# A nanobody on the helical face of an acyl carrier protein

The surface this nanobody covers is a mostly helical patch where aliphatic side chains sit among charged and polar ones. It belongs to an acyl carrier protein from FCB group bacteria. All structures and outcomes here come from computation, with nothing measured in the laboratory.

Target sequence: MTEPSQDRVRTGIRDAFRRIAPEVDLESIDPSANLREEADLDSVDALNLIVLLDENLGVEIPESDYDQITTLADMRRYLTARIPGG

Starting nanobody: QVQLVESGGGLVQTGGSLRLSCAASGRTSLIAGMGWFRQAPGKEREFVSSINLLDGQTFYANSVKGRFTISRDNAKNTVYLQMNSLKAEDTAVYYCAAAILLESSYEEEEDFDYWGQGTQVTVSS

The predicted pose of the binder on its target:
């Protein structure tokens, strides 16, 4: 996976958070901490995040995979492995 | 990623009825809500009706309550607007819109992410 794919993933996540939780500073979040708790996302925010990641990156995340994206580091890894064209 | 195509517009007499259809295609699994807006010449586009595709809750502008009914097909890819007791004031271009995020209601333009091309409804006396 190339560095442009990692840049697309980082941008896609940032853009999703700007829409659902614009007050969150992703650069200040510990990448190994529970993202939902650190960003104070409720259940609707969490579902909307999944929808926006699909919209932004073309990656559909089934409910069975939600335990693989609980931290920012995990989310970046999961999405980088699955973005189209990669 | 979502395309919307309206149909069913036309010319109708006051008191008559029309049924608008909006067919969604593309990444339709992303759609959480669909609705209708309208724009008369020289006016701002205004909300008409919408439906939450997850729970089926419907919303209506006060000016159309009791006259218009929004509904959907079983696949949730098509919504309909049944317009009864039409008035001259209903003359407008009607736009279908689709929202991808879960919201408590779908009544503002900002709630919607995709828009159709519009279909003309003209109500003559």
């Amino acid at each position: 996976m190339t560095e442009p794919s990692q840049d697309r993933v980082r941008t896609g996540i940032r853009d999703a958070f700007r829409r659902i939780a614009p007050e969150v500073d992703l650069e200040s979040i510990d990448p190994s901490a529970n993202l939902r708790e650190e960003a104070d996302l409720d259940s609707v925010d969490a579902l909307n995040l999944i929808v926006l990641l699909d919209e932004n990156l073309g990656v559909e995340i089934p409910e069975s995979d939600y335990d693989q994206i609980t931290t920012l580091a995990d989310m970046r890894r999961y999405l980088t492995a699955r973005i189209p064209g990669g | 990623q979502v395309q919307l195509v309206e149909s069913g517009g036309g010319l109708v007499q006051t008191g008559g009825s029309l049924r608008l259809s909006c067919a969604a295609s593309g990444r339709t699994s992303l759609i959480a809500g669909m609705g209708w807006f309208r724009q008369a010449p020289g006016k701002e586009r205004e909300f008409v009706s919408s439906i939450n595709l997850l729970d089926g809750q419907t919303f209506y502008a006060n000016s159309v309550k009791g006259r218009f009914t929004i509904s959907r097909d079983n696949a949730k890819n098509t919504v309909y607007l049944q317009m009864n007791s039409l008035k001259a004031e209903d003359t407008a271009v009607y736009y279908c819109a689709a929202a991808i995020l879960l919201e408590s209601s779908y009544e503002e333009e900002e709630d919607f992410d995709y828009w159709g091309q519009g279909t003309q409804v003209t109500v003559s006396s």

Numbering runs sequentially along each chain and follows no antibody scheme. At the start, the nanobody's CDR3 lies across target R19, L47, N48, V51, L52 and E55, while CDR1 meets target D54. Mutations are always in the nanobody. Each candidate is built on and compared with the reference, the best design up to that point.

## CDR3 over the helices

What does L101F+Y114F do? In CDR3, L101 rests against target R19, N48, V51 and L52, and Y114 hydrogen-bonds to target E55. The pair brings a large predicted loss, and no reliable binding mode emerges. Either the added bulk at 101 or the missing hydroxyl at 114 could be responsible.

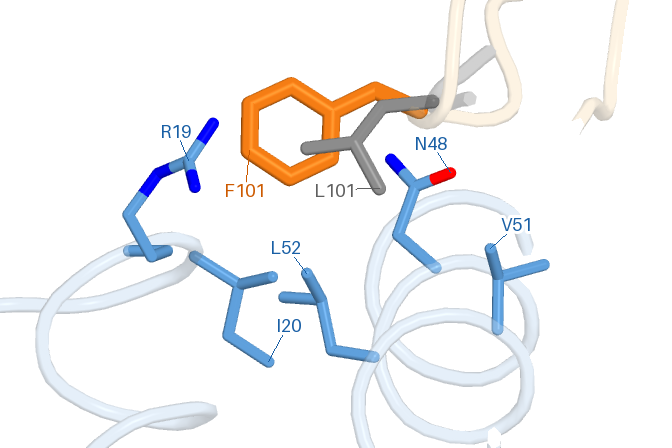
L101F beside target R19, I20, N48, V51 and L52, with the old side chain in gray, the new one in orange and target residues in blue. Dashes in these pictures mark polar contacts in a single prediction; only those that persist from model to model count as bonds in the text.

How does L101V+Y114D fare, replacing the same leucine and tyrosine? It is predicted to diminish binding sharply, again without a dependable pose. Valine has less reach than leucine, and aspartate may repel target E55, but the two effects cannot be separated.

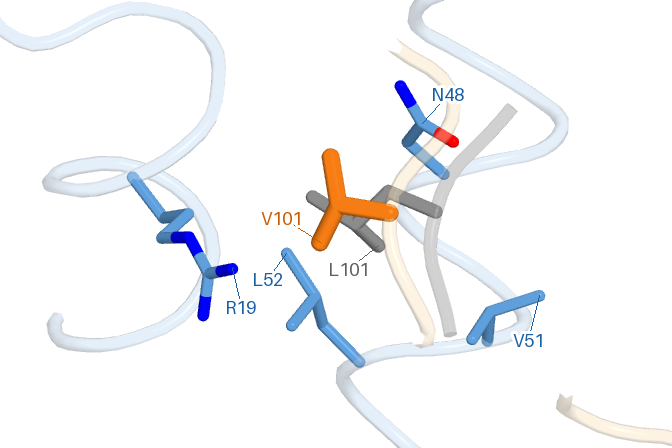
L101V with target R19, N48, V51 and L52.

## CDR1 and the acidic edge

What happens with S29Y, at a CDR1 serine that has no stable contact with the target? The result is a predicted gain, and this candidate becomes the reference. Y29 lies against target D54 and hydrogen-bonds to it, while nanobody R27 adds a hydrogen bond to the backbone of D54. Tyrosine probably spans a gap that serine is too short to cross.

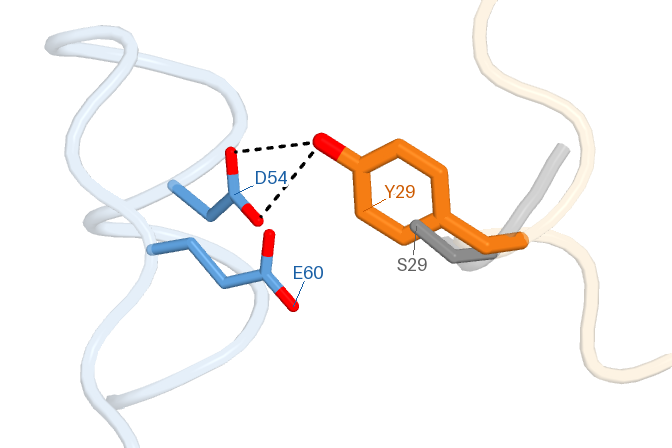
S29Y with target D54 and E60.

## CDR3 around target R19 and L52

How does the interface respond to D113Y, which replaces the CDR3 aspartate that forms a salt bridge with target R19? Predicted binding is essentially unchanged, so the reference stays. Y113 leans on target E55, and this contact may make up for the lost ion pair.

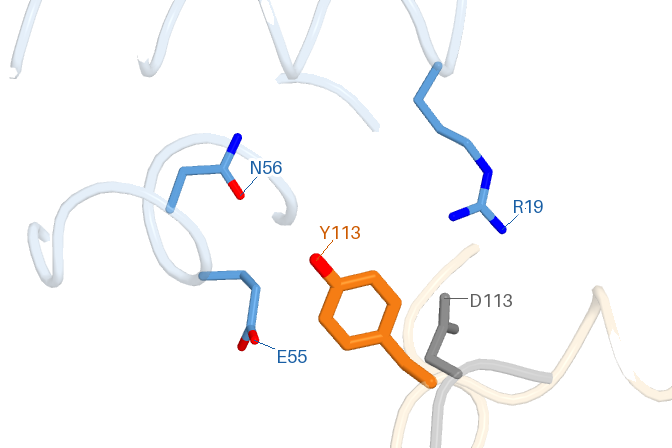
D113Y with target R19, E55 and N56.

What about I100K, at a CDR3 isoleucine that touches target V51 and E55? A large predicted loss follows, and the nanobody cannot be placed with confidence. Lysine might seem a natural partner for E55, but its charge probably suits this spot poorly, close to greasy V51 and L52 and positive R19 on the target.

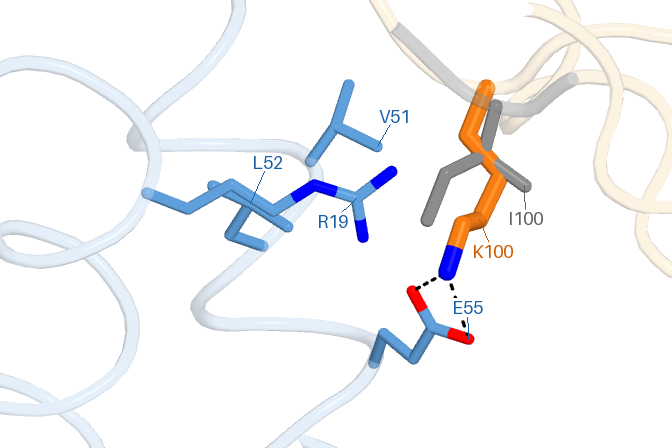
I100K with target R19, V51, L52 and E55.

What is the effect of L101G, which removes the side chain nestled among target R19, N48, V51 and L52? It is predicted to diminish binding greatly, leaving no trustworthy pose. Glycine presumably leaves the hydrophobic surface uncovered and loosens the loop.

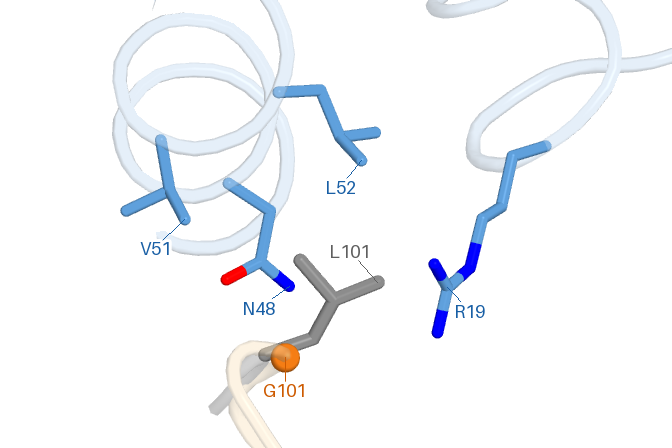
L101G, laid onto the earlier design's pose, with target R19, N48, V51 and L52.

And L101F alone, putting a ring in place of that same leucine? Here too the predicted loss is large and the pose unresolved. Phenylalanine is enough to account for the earlier L101F+Y114F result, so the effect of Y114F remains unknown. The site seems to select for leucine's size and shape as well as its hydrophobicity.

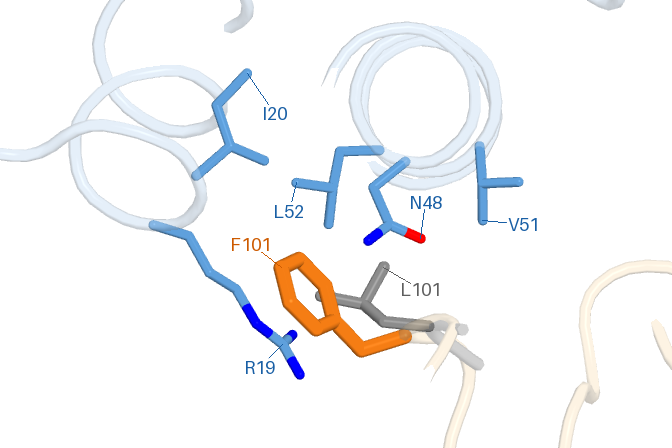
L101F with target R19, I20, N48, V51 and L52.

## CDR1 between target D54 and E60

What comes of Y29K, at the tyrosine that packs against and hydrogen-bonds to target D54? This candidate shows a predicted loss and is set aside. K29 forms a salt bridge with target E60 but gives up D54. An ion pair at the edge of the interface, competing with water, is probably worth less than the ring and its hydroxyl.

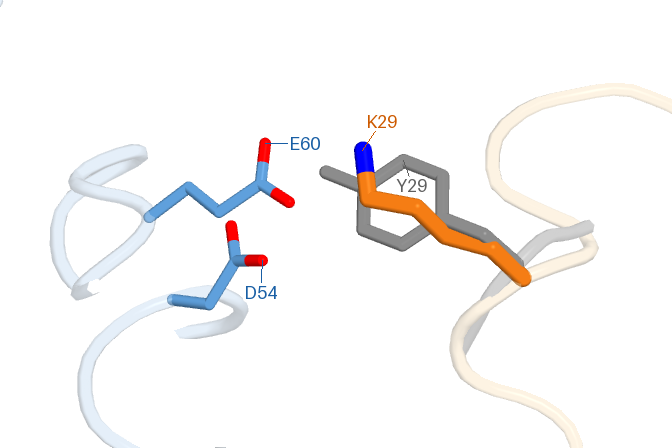
Y29K with target D54 and E60.

## The CDR3 stretch from 100 to 104

What does the isomer swap L102I do? L102 touches target L47, and its backbone hydrogen-bonds to target N48. The mutation is predicted to boost binding and joins Y29 in the reference. I102 keeps these contacts and also reaches target V44, suggesting that its branching fits the hydrophobic surface more closely.

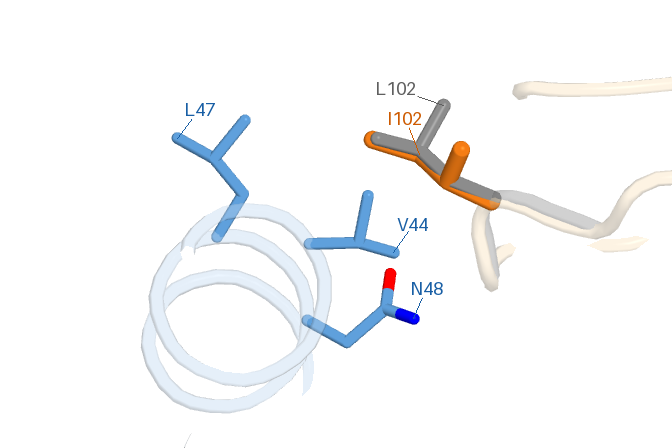
L102I with target V44, L47 and N48.

How does I100L+E103Q compare? I100 lies against target V51 and E55, whereas E103 has no lasting target contact. Together they give a predicted gain, and both are carried forward. The contacts do not explain it: L100 retains only E55, Q103 engages nothing consistently, and nanobody R27 loses its hydrogen bond to the target D54 backbone. Shedding a negative charge near an acidic target may help, as may leucine's shape, but neither mutation can be credited alone.

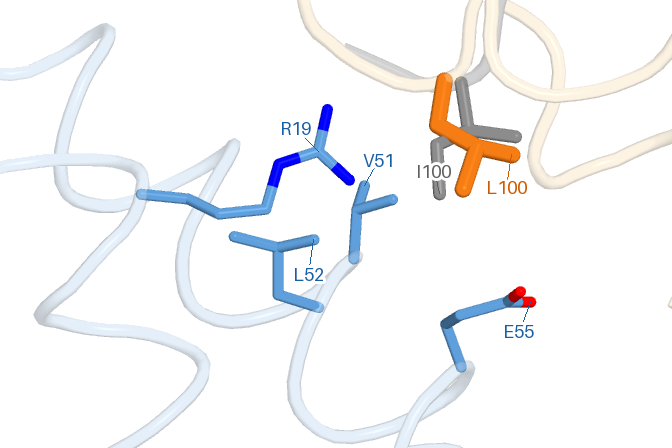
I100L with target R19, V51, L52 and E55.

## Loop positions away from the target

What follows from S104P, at a CDR3 serine with no regular partner on the target? The prediction hardly moves, and the reference keeps serine. Proline makes no steady contact either, and the loop apparently tolerates its stiffer backbone.

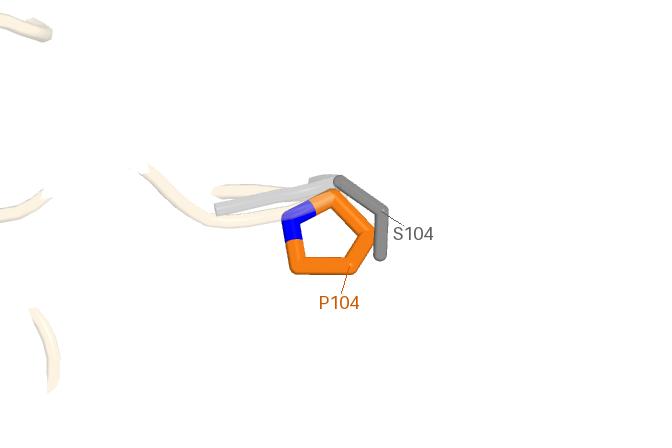
S104P, with no target residue close enough to be drawn.

And M34T, at a CDR1 methionine that likewise holds no target contact? There is no appreciable predicted gain or loss, so methionine stays. Threonine also remains clear of the interface, which probably explains why the swap matters so little.

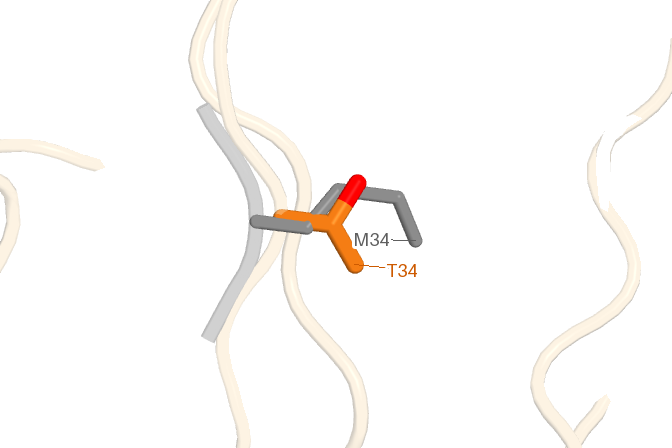
M34T, with no target residue close enough to be drawn.

## Around target V51, D54 and E55

What does L30Y+D113G bring? L30 in CDR1 sits against target V51 and D54, and D113 pairs with target R19. The combination is predicted to diminish binding severely. Y30 keeps the leucine's contacts and adds a hydrogen bond to D54, but neighboring Y29 loses its packing against target D54 and E60, and G113 has no stable partner. Crowding between the tyrosines, the emptied position 113, or both could be at fault.

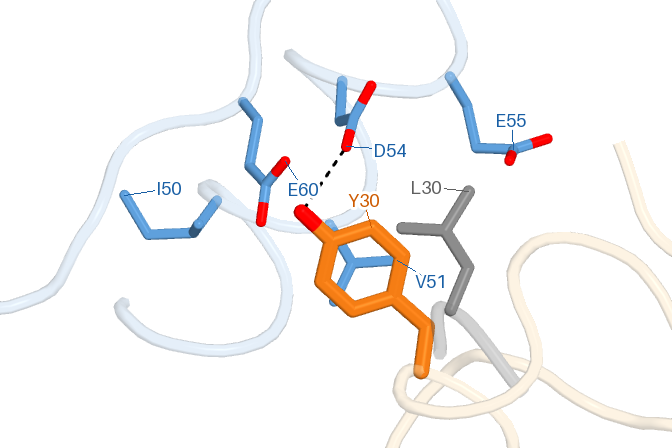
L30Y with target I50, V51, D54, E55 and E60.

How does L100Q fare, at the leucine resting on target E55? It produces a large predicted loss. Q100 still touches E55 and even hydrogen-bonds to it and to target R19, while nanobody Y114 stops packing against E55. Together with the lysine result, this suggests that position 100 needs a nonpolar side chain; the new hydrogen bonds may not repay the cost of stripping water from an amide.

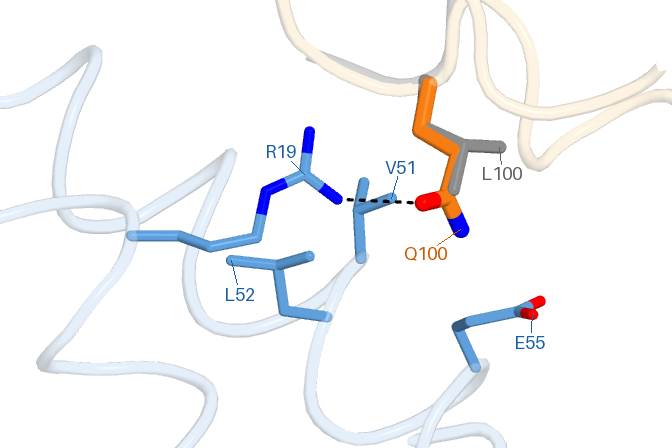
L100Q with target R19, V51, L52 and E55.

What about Y114N, at the tyrosine that both hydrogen-bonds to target E55 and lies against it? Predicted binding falls steeply. N114 makes no sustained contact with the target. Asparagine can donate a hydrogen bond, but it probably lacks the reach to do so here, and it offers no ring to cover the glutamate.

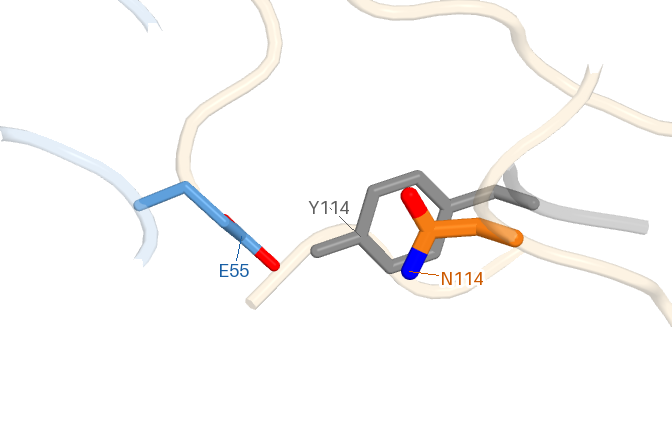
Y114N with target E55.

## The flanks of the CDR3 site

What is the effect of I102V, at the isoleucine that touches target V44 and L47 and bonds through its backbone to target N48? The outcome is a predicted loss, so isoleucine stays. V102 has the same partners, so the contacts alone do not explain the difference. Being one carbon smaller, valine may fill the space less fully.

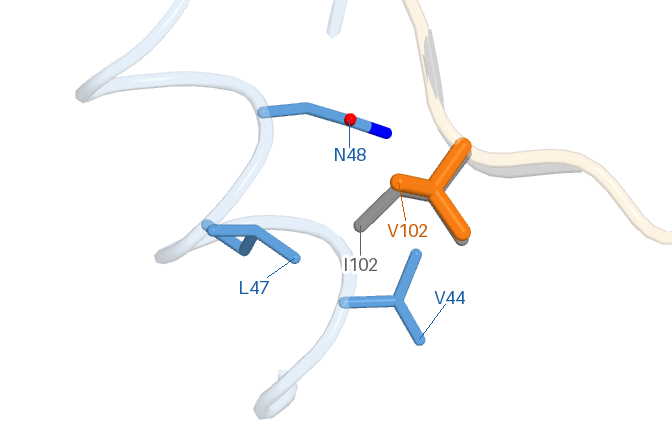
I102V with target V44, L47 and N48.

What does D113G do alone, at the aspartate paired with target R19? It is predicted to diminish binding greatly. G113 has no steady contact, and nanobody L101 and Y114 lose their packing against target R19 and E55, respectively. Since tyrosine is tolerated at 113, the salt bridge itself seems replaceable; glycine probably hurts by offering no substitute and making the loop more flexible. This mutation could account for the L30Y+D113G loss, leaving L30Y unjudged.

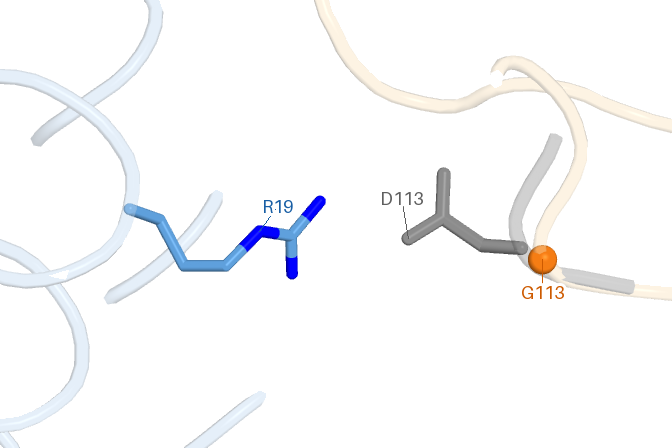
D113G with target R19.

## The resulting interface

The best design overall carries S29Y+I100L+L102I+E103Q. It shows a large predicted gain over the starting nanobody, with moderate confidence in the modelled interface.

Final nanobody: QVQLVESGGGLVQTGGSLRLSCAASGRTYLIAGMGWFRQAPGKEREFVSSINLLDGQTFYANSVKGRFTISRDNAKNTVYLQMNSLKAEDTAVYYCAAALLIQSSYEEEEDFDYWGQGTQVTVSS

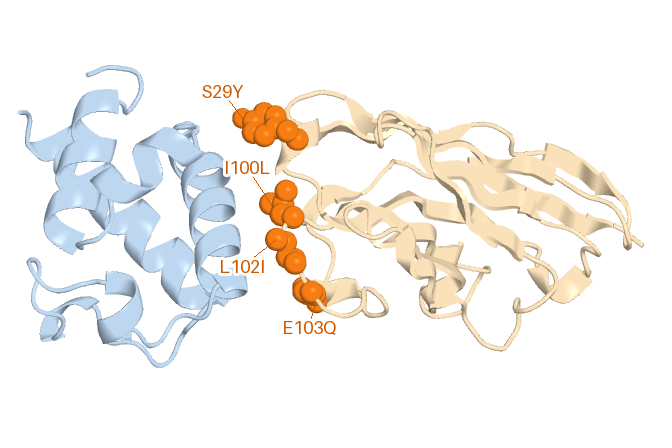
The whole final complex, with the target in pale blue, the nanobody in pale orange and side chains that differ from the start as orange spheres.

## What this target wants from a binder

The predictions favor an aliphatic run in CDR3. Leucine at 100, adopted together with Q103, rests on target E55; leucine at 101 fits among target R19, N48 and L52; and isoleucine at 102 covers target V44 and L47 while its backbone bonds to N48.

Along the acidic edge, they favor tyrosines that both pack and hydrogen-bond: Y29 at target D54 and Y114 at target E55. Nanobody R27 adds a salt bridge to D54, and L30 covers V51 and D54. Position 113 appears to need a side chain that engages the target, whether aspartate at R19 or tyrosine at E55. The substitutions tried at 34 and 104 make little difference.

The predictions argue against lysine or glutamine at 100, phenylalanine or glycine at 101, valine at 102, lysine at 29, glycine at 113 and asparagine at 114. On this surface, a new salt bridge or hydrogen bond seems a poor trade for a side chain that already fits closely.